# A nanobody against a bacterial fasciclin domain-containing protein

The starting design is a nanobody that cannot be placed with confidence on its target, a bacterial fasciclin domain-containing protein. All structures and binding effects described here are computed, and none is measured.

Target sequence: MGFGLVSTSPSEAATKKHHRHHHHTAACNHLGNGIVGVASKNKDLTTTVTAIKKAGLVGALSGPGPLTVFAPTNEGWAKMPKDQREGLMNDPKRLKDVLTYHVVKGKFDAAALDGKRSIKTLEGQDLMLDNKDGKLIVDGCIVTTPDVKTSNGIVHLIDAVAMPERGK

Starting nanobody: DVQLVESGGGLVQAGGSLGLSCAASGTTSYVLFMGWYRQAPGKQREMVATSTGSGTTEYADSAKGRFTISRDNAKNTVYLQMNSLKPEDTAVYYCNYVVREAGGPREYYWGQGTQVTVSS

Folding the sequences together gives this model.
Amino acid sequence: MGFGLVSTSPSEAATKKHHRHHHHTAACNHLGNGIVGVASKNKDLTTTVTAIKKAGLVGALSGPGPLTVFAPTNEGWAKMPKDQREGLMNDPKRLKDVLTYHVVKGKFDAAALDGKRSIKTLEGQDLMLDNKDGKLIVDGCIVTTPDVKTSNGIVHLIDAVAMPERGK
Amino acid sequence: DVQLVESGGGLVQAGGSLGLSCAASGTTSYVLFMGWYRQAPGKQREMVATSTGSGTTEYADSAKGRFTISRDNAKNTVYLQMNSLKPEDTAVYYCNYVVREAGGPREYYWGQGTQVTVSS
Repeated sequence: MGFGLVSTSPSEAATKKHHRHHHHTAACNHLGNGIVGVASKNKDLTTTVTAIKKAGLVGALSGPGPLTVFAPTNEGWAKMPKDQREGLMNDPKRLKDVLTYHVVKGKFDAAALDGKRSIKTLEGQDLMLDNKDGKLIVDGCIVTTPDVKTSNGIVHLIDAVAMPERGK
Repeated sequence: DVQLVESGGGLVQAGGSLGLSCAASGTTSYVLFMGWYRQAPGKQREMVATSTGSGTTEYADSAKGRFTISRDNAKNTVYLQMNSLKPEDTAVYYCNYVVREAGGPREYYWGQGTQVTVSS
């Protein structure tokens, strides 16, 4: 008569209290659901994630945001000549400039970008925006997968690497 | 590489109209935008009208309602139709293309200019 009540209630309550105090404070607000976490789970973005880590941008992209990131796919990186791509990956200062050129402060889904001609990046130079045949174009790069939502912003997958002008 | 040749300039009376064209050769696979700029004697070059590759336009305040930028893709030519011309529109008019290959820097191409003179 009393056996089922004791076994069920204490275990469930203790588990909920422990997970709520520790896991909600440390785990739920951060990398797994943010820009970096979502990008890290996407097999098409492994080169972009590697670049983010090499440039030391994990912290900047994991902040409260909102941020909008135009993330080149692995195929997008492959369009860059091999020597140029390897040189960039081995130059963290230049890589940071290139990657911050893909980041915009604010939350801009594809609808919010439509009709805009340009948008200022964290690097400081503008991306040129266009819409061609129903596809959003970002500085000549086609958005292949728009509107990937994250806890601190939006990621748009693009089919090439946008390159800022040097000496800016 | 891209070469630009402007034509259609000349002398016109105030209130008149003039059409400029800019033929492009050696075009790339993607044009970020194209535009018309002008430079009057003793002044800096200024934007008159621009268009994205898909046709989204922007005009200087001085050009709005009087000038129209357009493109003929089959001829690789961009146009500037100028109506209700004023003496202050007198300048050398330059066309400009801004292009980018994927994974590369922007490249800027300019024509040599065509003179537009508006007499009062």

Numbering runs sequentially along each chain, not by an antibody scheme. All mutations are in the nanobody, and each variant is built on and compared with the working design, the best so far.

## The CDR3 and CDR1 loops

What does Tyr108Thr do in CDR3, where the tyrosine has no reliable contacts to describe? Predicted affinity rises, and this becomes the working design. The nanobody now has a defined position, with Thr108 hydrogen bonding to target Glu165 through both backbone and side chain, which may anchor the loop.

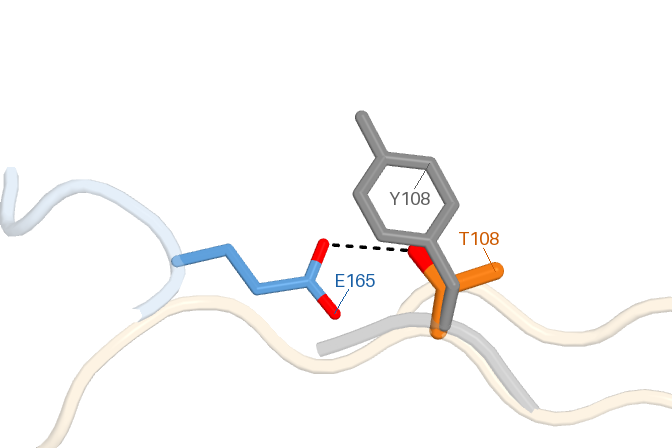
Tyr108Thr beside target Glu165, with the old binder overlaid on the new pose, the old side chain gray, the new orange and the target blue. Dashes in these pictures mark polar contacts in a single prediction; only those that persist from model to model count as bonds in the text.

What about Arg106Ile? This CDR3 arginine forms a salt bridge with target Asp139, lies against Met128, and hydrogen bonds to Tyr101, Gln125 and the backbones of Asp126 and Met163. The variant is a poorer predicted binder. Its placement becomes uncertain, probably because isoleucine offers neither charge nor side-chain hydrogen bonds.

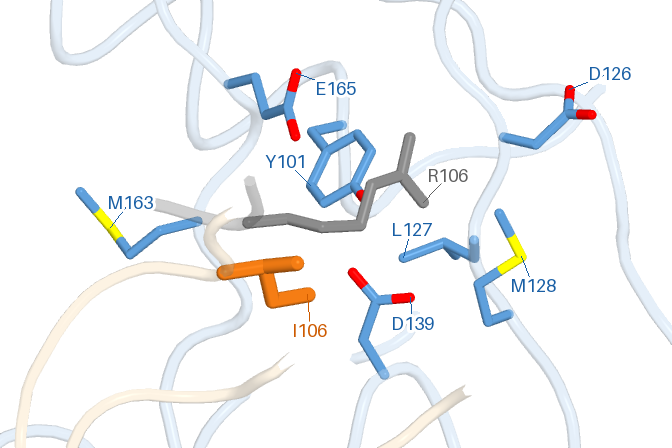
Arg106Ile among target Tyr101, Asp126, Met128 and Asp139.

How does Tyr30Asn fare in CDR1, where the tyrosine rests on target Gly140? It is predicted to be beneficial and is kept. Asn30 only grazes Gly140, and binder Arg106 loses its bond to target Gln125, so the contacts do not explain the gain.

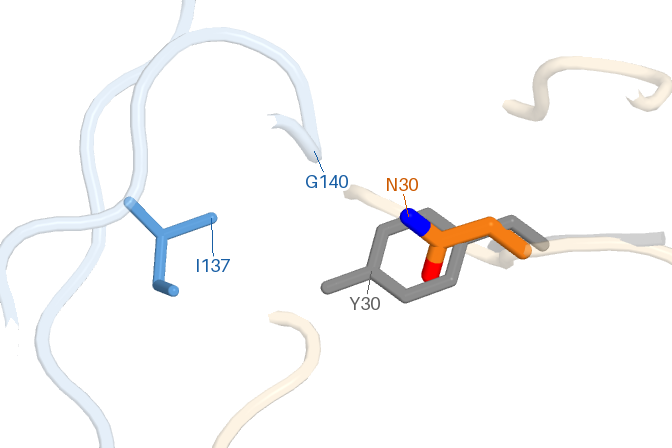
Tyr30Asn near target Ile137 and Gly140.

What if Thr108Tyr restores tyrosine in place of the threonine bonded to target Glu165? Predicted affinity falls. Tyrosine leans on Glu165 and hydrogen bonds to it, but the backbone bond disappears. So do binder Arg106's backbone bond to target Met163 and binder Pro105's contact with target Arg166, suggesting that the ring displaces the loop.

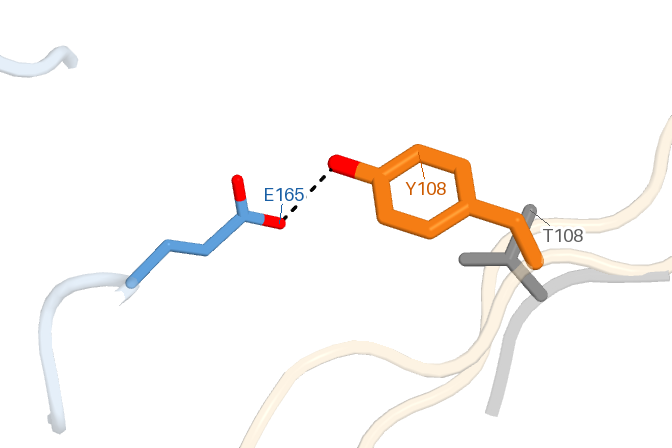
Thr108Tyr beside target Glu165, with the old binder overlaid on the new pose.

## CDR2 and the neighboring loops

What follows from Gly53Val, at a CDR2 glycine whose backbone bonds to target Asp130? The mutation is predicted to destabilize the complex. Valine loses the bond and merely brushes Asp130, perhaps because its branched side chain restricts the turn.

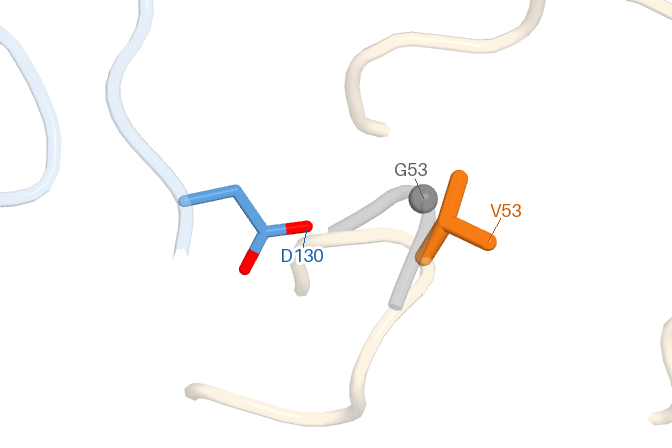
Gly53Val beside target Asp130.

How do Leu32Ile and Gly104Tyr act together? The leucine sits against target Asp139, while the glycine hardly reaches target Met163. The pair is predicted to be advantageous and joins the working design. Ile32 keeps the Asp139 contact and Tyr104 meets Gln84 on a target helix, although binder Thr50 loses a hydrogen bond to target Arg117. The added aromatic surface may help, but neither mutation is tested alone.

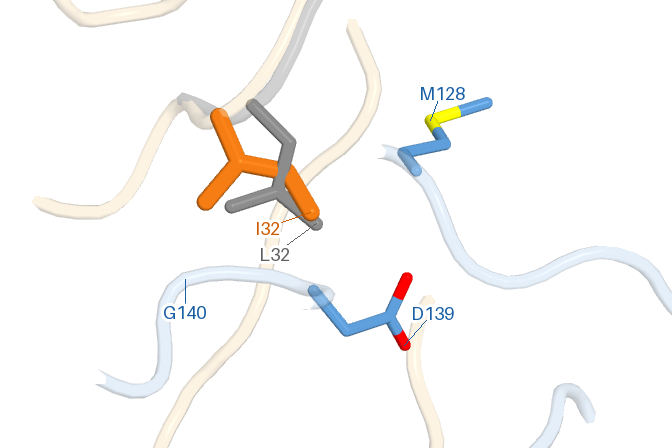
Leu32Ile near target Met128, Asp139 and Gly140.

What does Gly53Pro do at the glycine bonded to target Asp130? It is predicted to be deleterious. Proline, lacking a backbone NH, loses the bond, and binder Ser54 slips off target Lys132. These losses seem to outweigh a new contact between binder Glu58 and target Arg117.

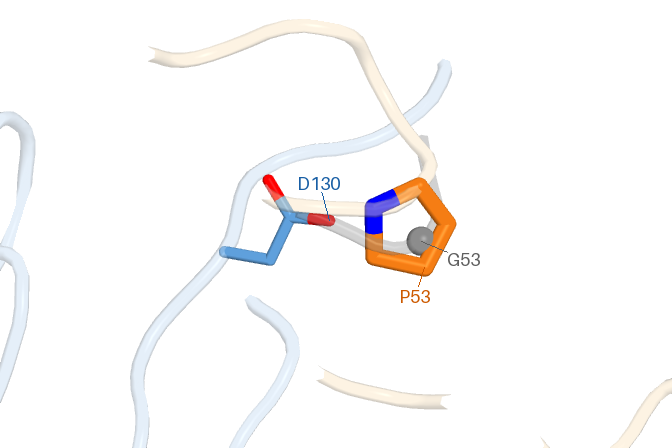
Gly53Pro beside target Asp130.

What comes of combining Ile32Asn, Phe33Ile, Gly103Val and Arg106Lys? Ile32 and Phe33 rest on target Asp139 and Met128, Gly103 skims the target around Pro81, and Arg106 holds its salt bridge and hydrogen bonds. Predicted affinity falls sharply, and no reliable placement remains. Lysine may be unable to reproduce arginine's spread of bonds, though any of the mutations could contribute.

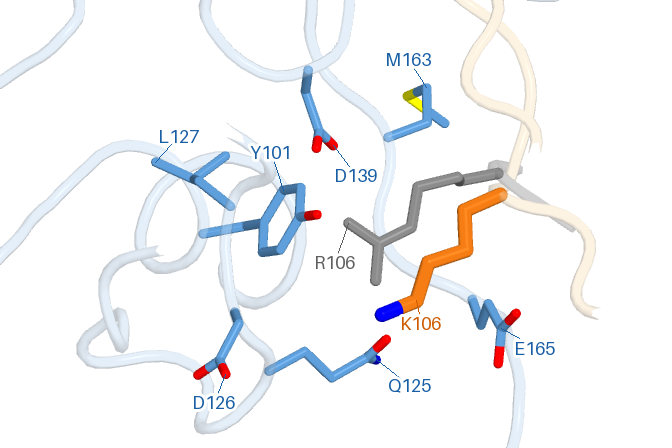
Arg106Lys among target Tyr101, Asp126 and Asp139.

And Ser29Phe, Ser54Thr, Tyr104Leu and Glu107Ile? Ser29 has no steady partner, Ser54 bonds to target Asp130 and Asn131 and touches Lys132, Tyr104 meets target Gln84, and Glu107 grazes target Glu165. The result is a poorer predicted binder. Thr54 preserves serine's bonds, and positions 29 and 107 gain nothing. Leu104 loses Gln84, a plausible but unisolated cause.

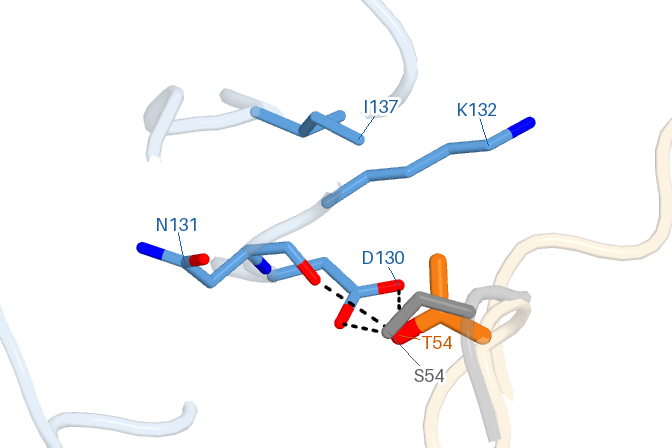
Ser54Thr beside target Asp130, Asn131 and Lys132.

What does Arg106Val do alone, given the arginine's links to target Tyr101, Asp126, Asp139 and Met163? It is predicted to be severely damaging. Of those links, only the backbone bond to Met163 survives. As with isoleucine, a short hydrocarbon side chain appears unable to satisfy this polar site.

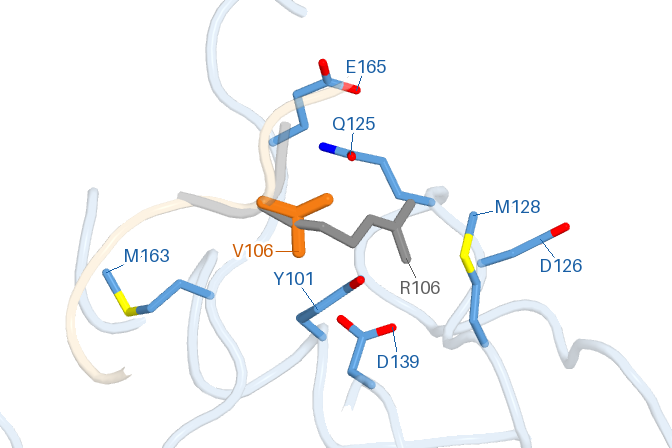
Arg106Val among target Tyr101, Asp126, Asp139 and Met163.

How do Gly53Ser, Thr56Arg, Tyr104Met and Thr108Tyr fare, replacing residues that contact target Asp130, Arg117, Gln84 and Glu165 respectively? The variant is a far poorer predicted binder. Ser53 and Met104 retain their partners, and binder Arg56 and Arg100 gain salt bridges to target Asp114 and Asp139. However, Tyr108 again lacks the backbone bond, and binder Ile32, Ser54 and Pro105 lose packing. New charge pairs apparently cannot make up for a disturbed fit.

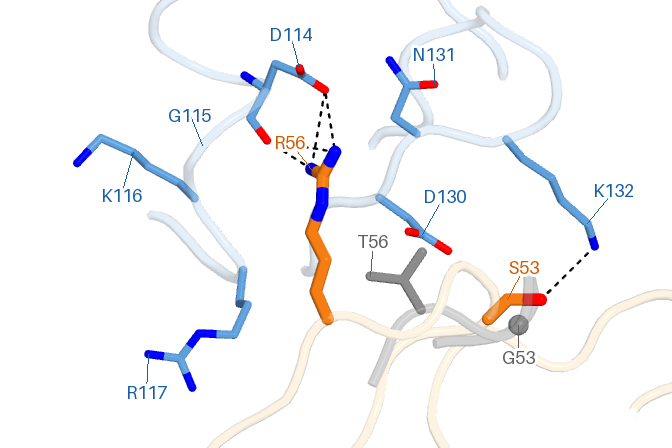
Thr56Arg and Gly53Ser near target Asp114, Arg117 and Asp130.

What happens with Asn30Glu, Gly53Pro, Ser54His and Thr56Val? Asn30 now has no steady contact, Gly53 and Ser54 engage the target stretch from Asp130 to Lys132, and Thr56 lies on target Arg117. Together they are predicted to stabilize the complex, and all are carried forward. His54 bonds to Asp130 and rests against it and Lys132, while Glu30, Pro53 and Val56 touch the target only lightly. Binder Glu58 reaches Arg117, and binder Arg100 gains a bond to the backbone of target Val161. Since proline alone lowers predicted affinity, its new neighbors may accommodate it or outweigh its cost.

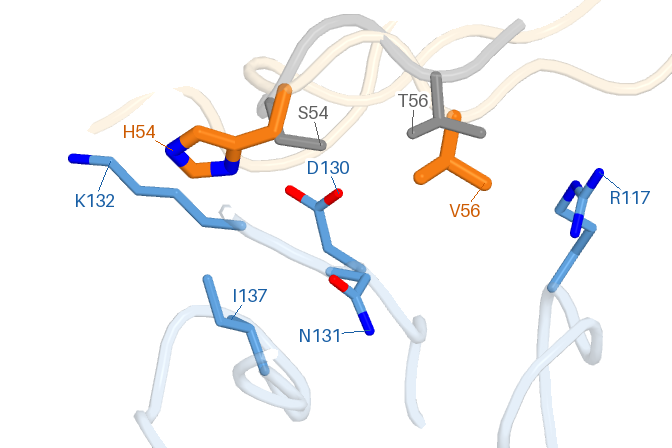
Ser54His and Thr56Val near target Arg117, Asp130, Asn131 and Lys132.

## The target's strands and adjoining helices

What is the effect of Thr52Leu with Arg100Leu? Thr52 bonds to and rests on target Asp130, while Arg100 bonds to the target backbone at Asp139 and Val161 and covers Gly140. Predicted affinity drops steeply, and the nanobody has no dependable position. Leucine side chains cannot form these bonds, a likely cause, though the two effects are not separated.

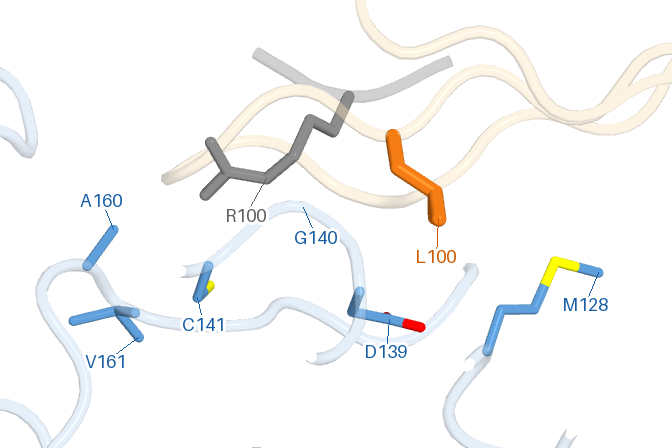
Arg100Leu near target Asp139, Gly140 and Val161.

What if Thr52Lys puts a positive charge where threonine bonds to target Asp130? The mutation is predicted to be strongly deleterious. The pose is again uncertain, suggesting that lysine is too long for this spot despite its complementary charge.

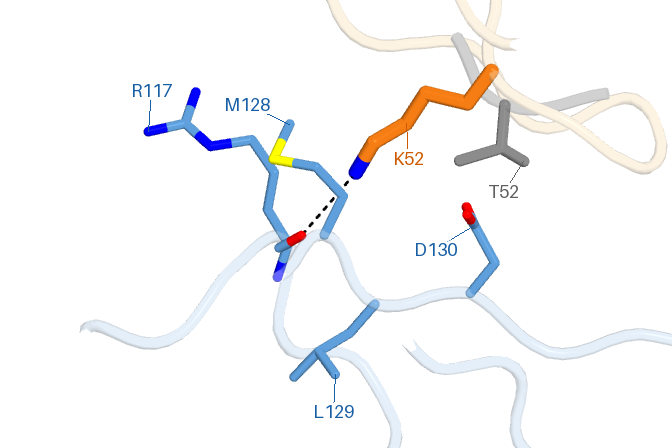
Thr52Lys near target Arg117, Met128 and Asp130.

How does Phe33Trp fare, enlarging the ring that lies on target Met128? It is predicted to be roughly neutral, and the working design keeps phenylalanine. Tryptophan retains Met128 and also reaches target Arg117, so the smaller ring may already supply the useful packing.

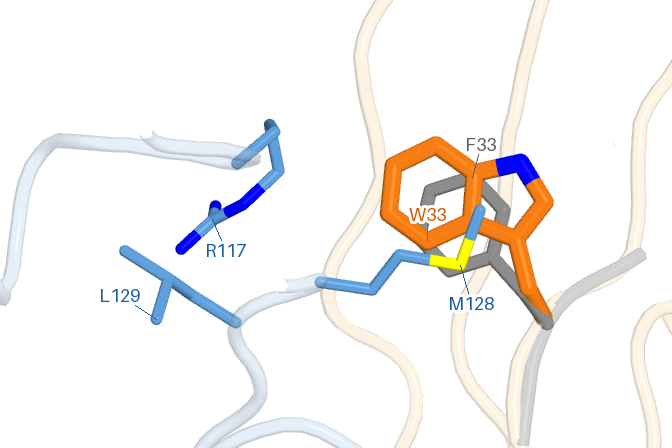
Phe33Trp beside target Arg117 and Met128.

What about Ile32Gln, Thr52Pro, Ala102Glu and Tyr104Trp? The original residues respectively rest on target Asp139, bond to Asp130, skim Lys79 through Pro81, and meet Gln84. The combination is predicted to destabilize the complex. Glu102 settles against Lys79, Trp104 keeps Gln84, and the backbones of binder His54 and Gly55 gain bonds to Asp130. Yet Gln32 makes only faint contact and Pro52 lacks threonine's hydrogen bond, losses that may dominate.

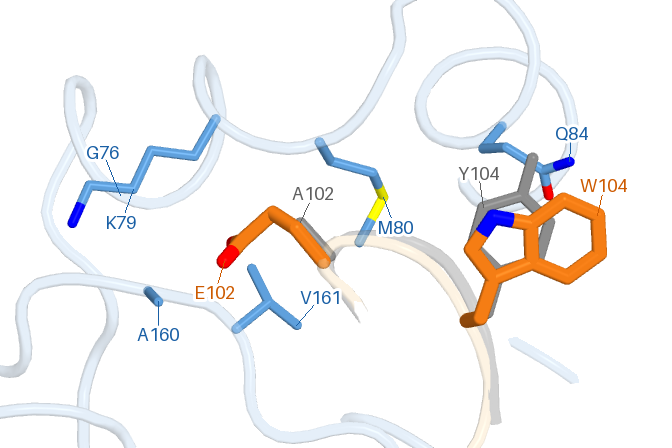
Ala102Glu and Tyr104Trp near target Lys79 and Gln84.

## The whole interface

Which design comes out best? It carries Tyr30Glu, Leu32Ile, Gly53Pro, Ser54His, Thr56Val, Gly104Tyr and Tyr108Thr. It is a far better predicted binder than the start, with a confidently modelled interface.

Final nanobody: DVQLVESGGGLVQAGGSLGLSCAASGTTSEVIFMGWYRQAPGKQREMVATSTPHGVTEYADSAKGRFTISRDNAKNTVYLQMNSLKPEDTAVYYCNYVVREAGYPRETYWGQGTQVTVSS

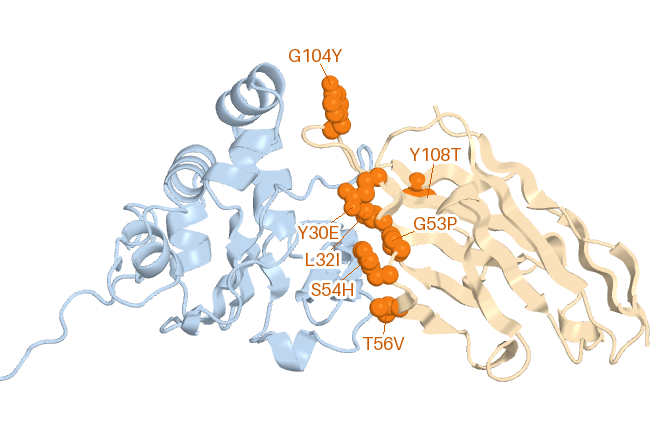
The final complex, with the target pale blue, the binder pale orange and side chains that differ from the start as orange spheres.

What does this target want from a binder? In CDR3, the predictions favor arginine at 106 to join target Asp139, Tyr101 and the Asp126 backbone, and a compact threonine at 108 to bond with target Glu165. Binder Arg100 against the target backbone and Tyr104 against target Gln84 also belong to the favored interface, though both are changed only in combinations.

In CDR1, the predictions favor an aliphatic residue at 32 and an aromatic ring at 33 over target Met128. In CDR2, they favor a small hydrogen-bonding threonine at 52 and a polar residue at 54, both facing target Asp130. They disfavor aliphatic replacements at 106, tyrosine at 108, lysine at 52, and valine or proline as a lone change at 53.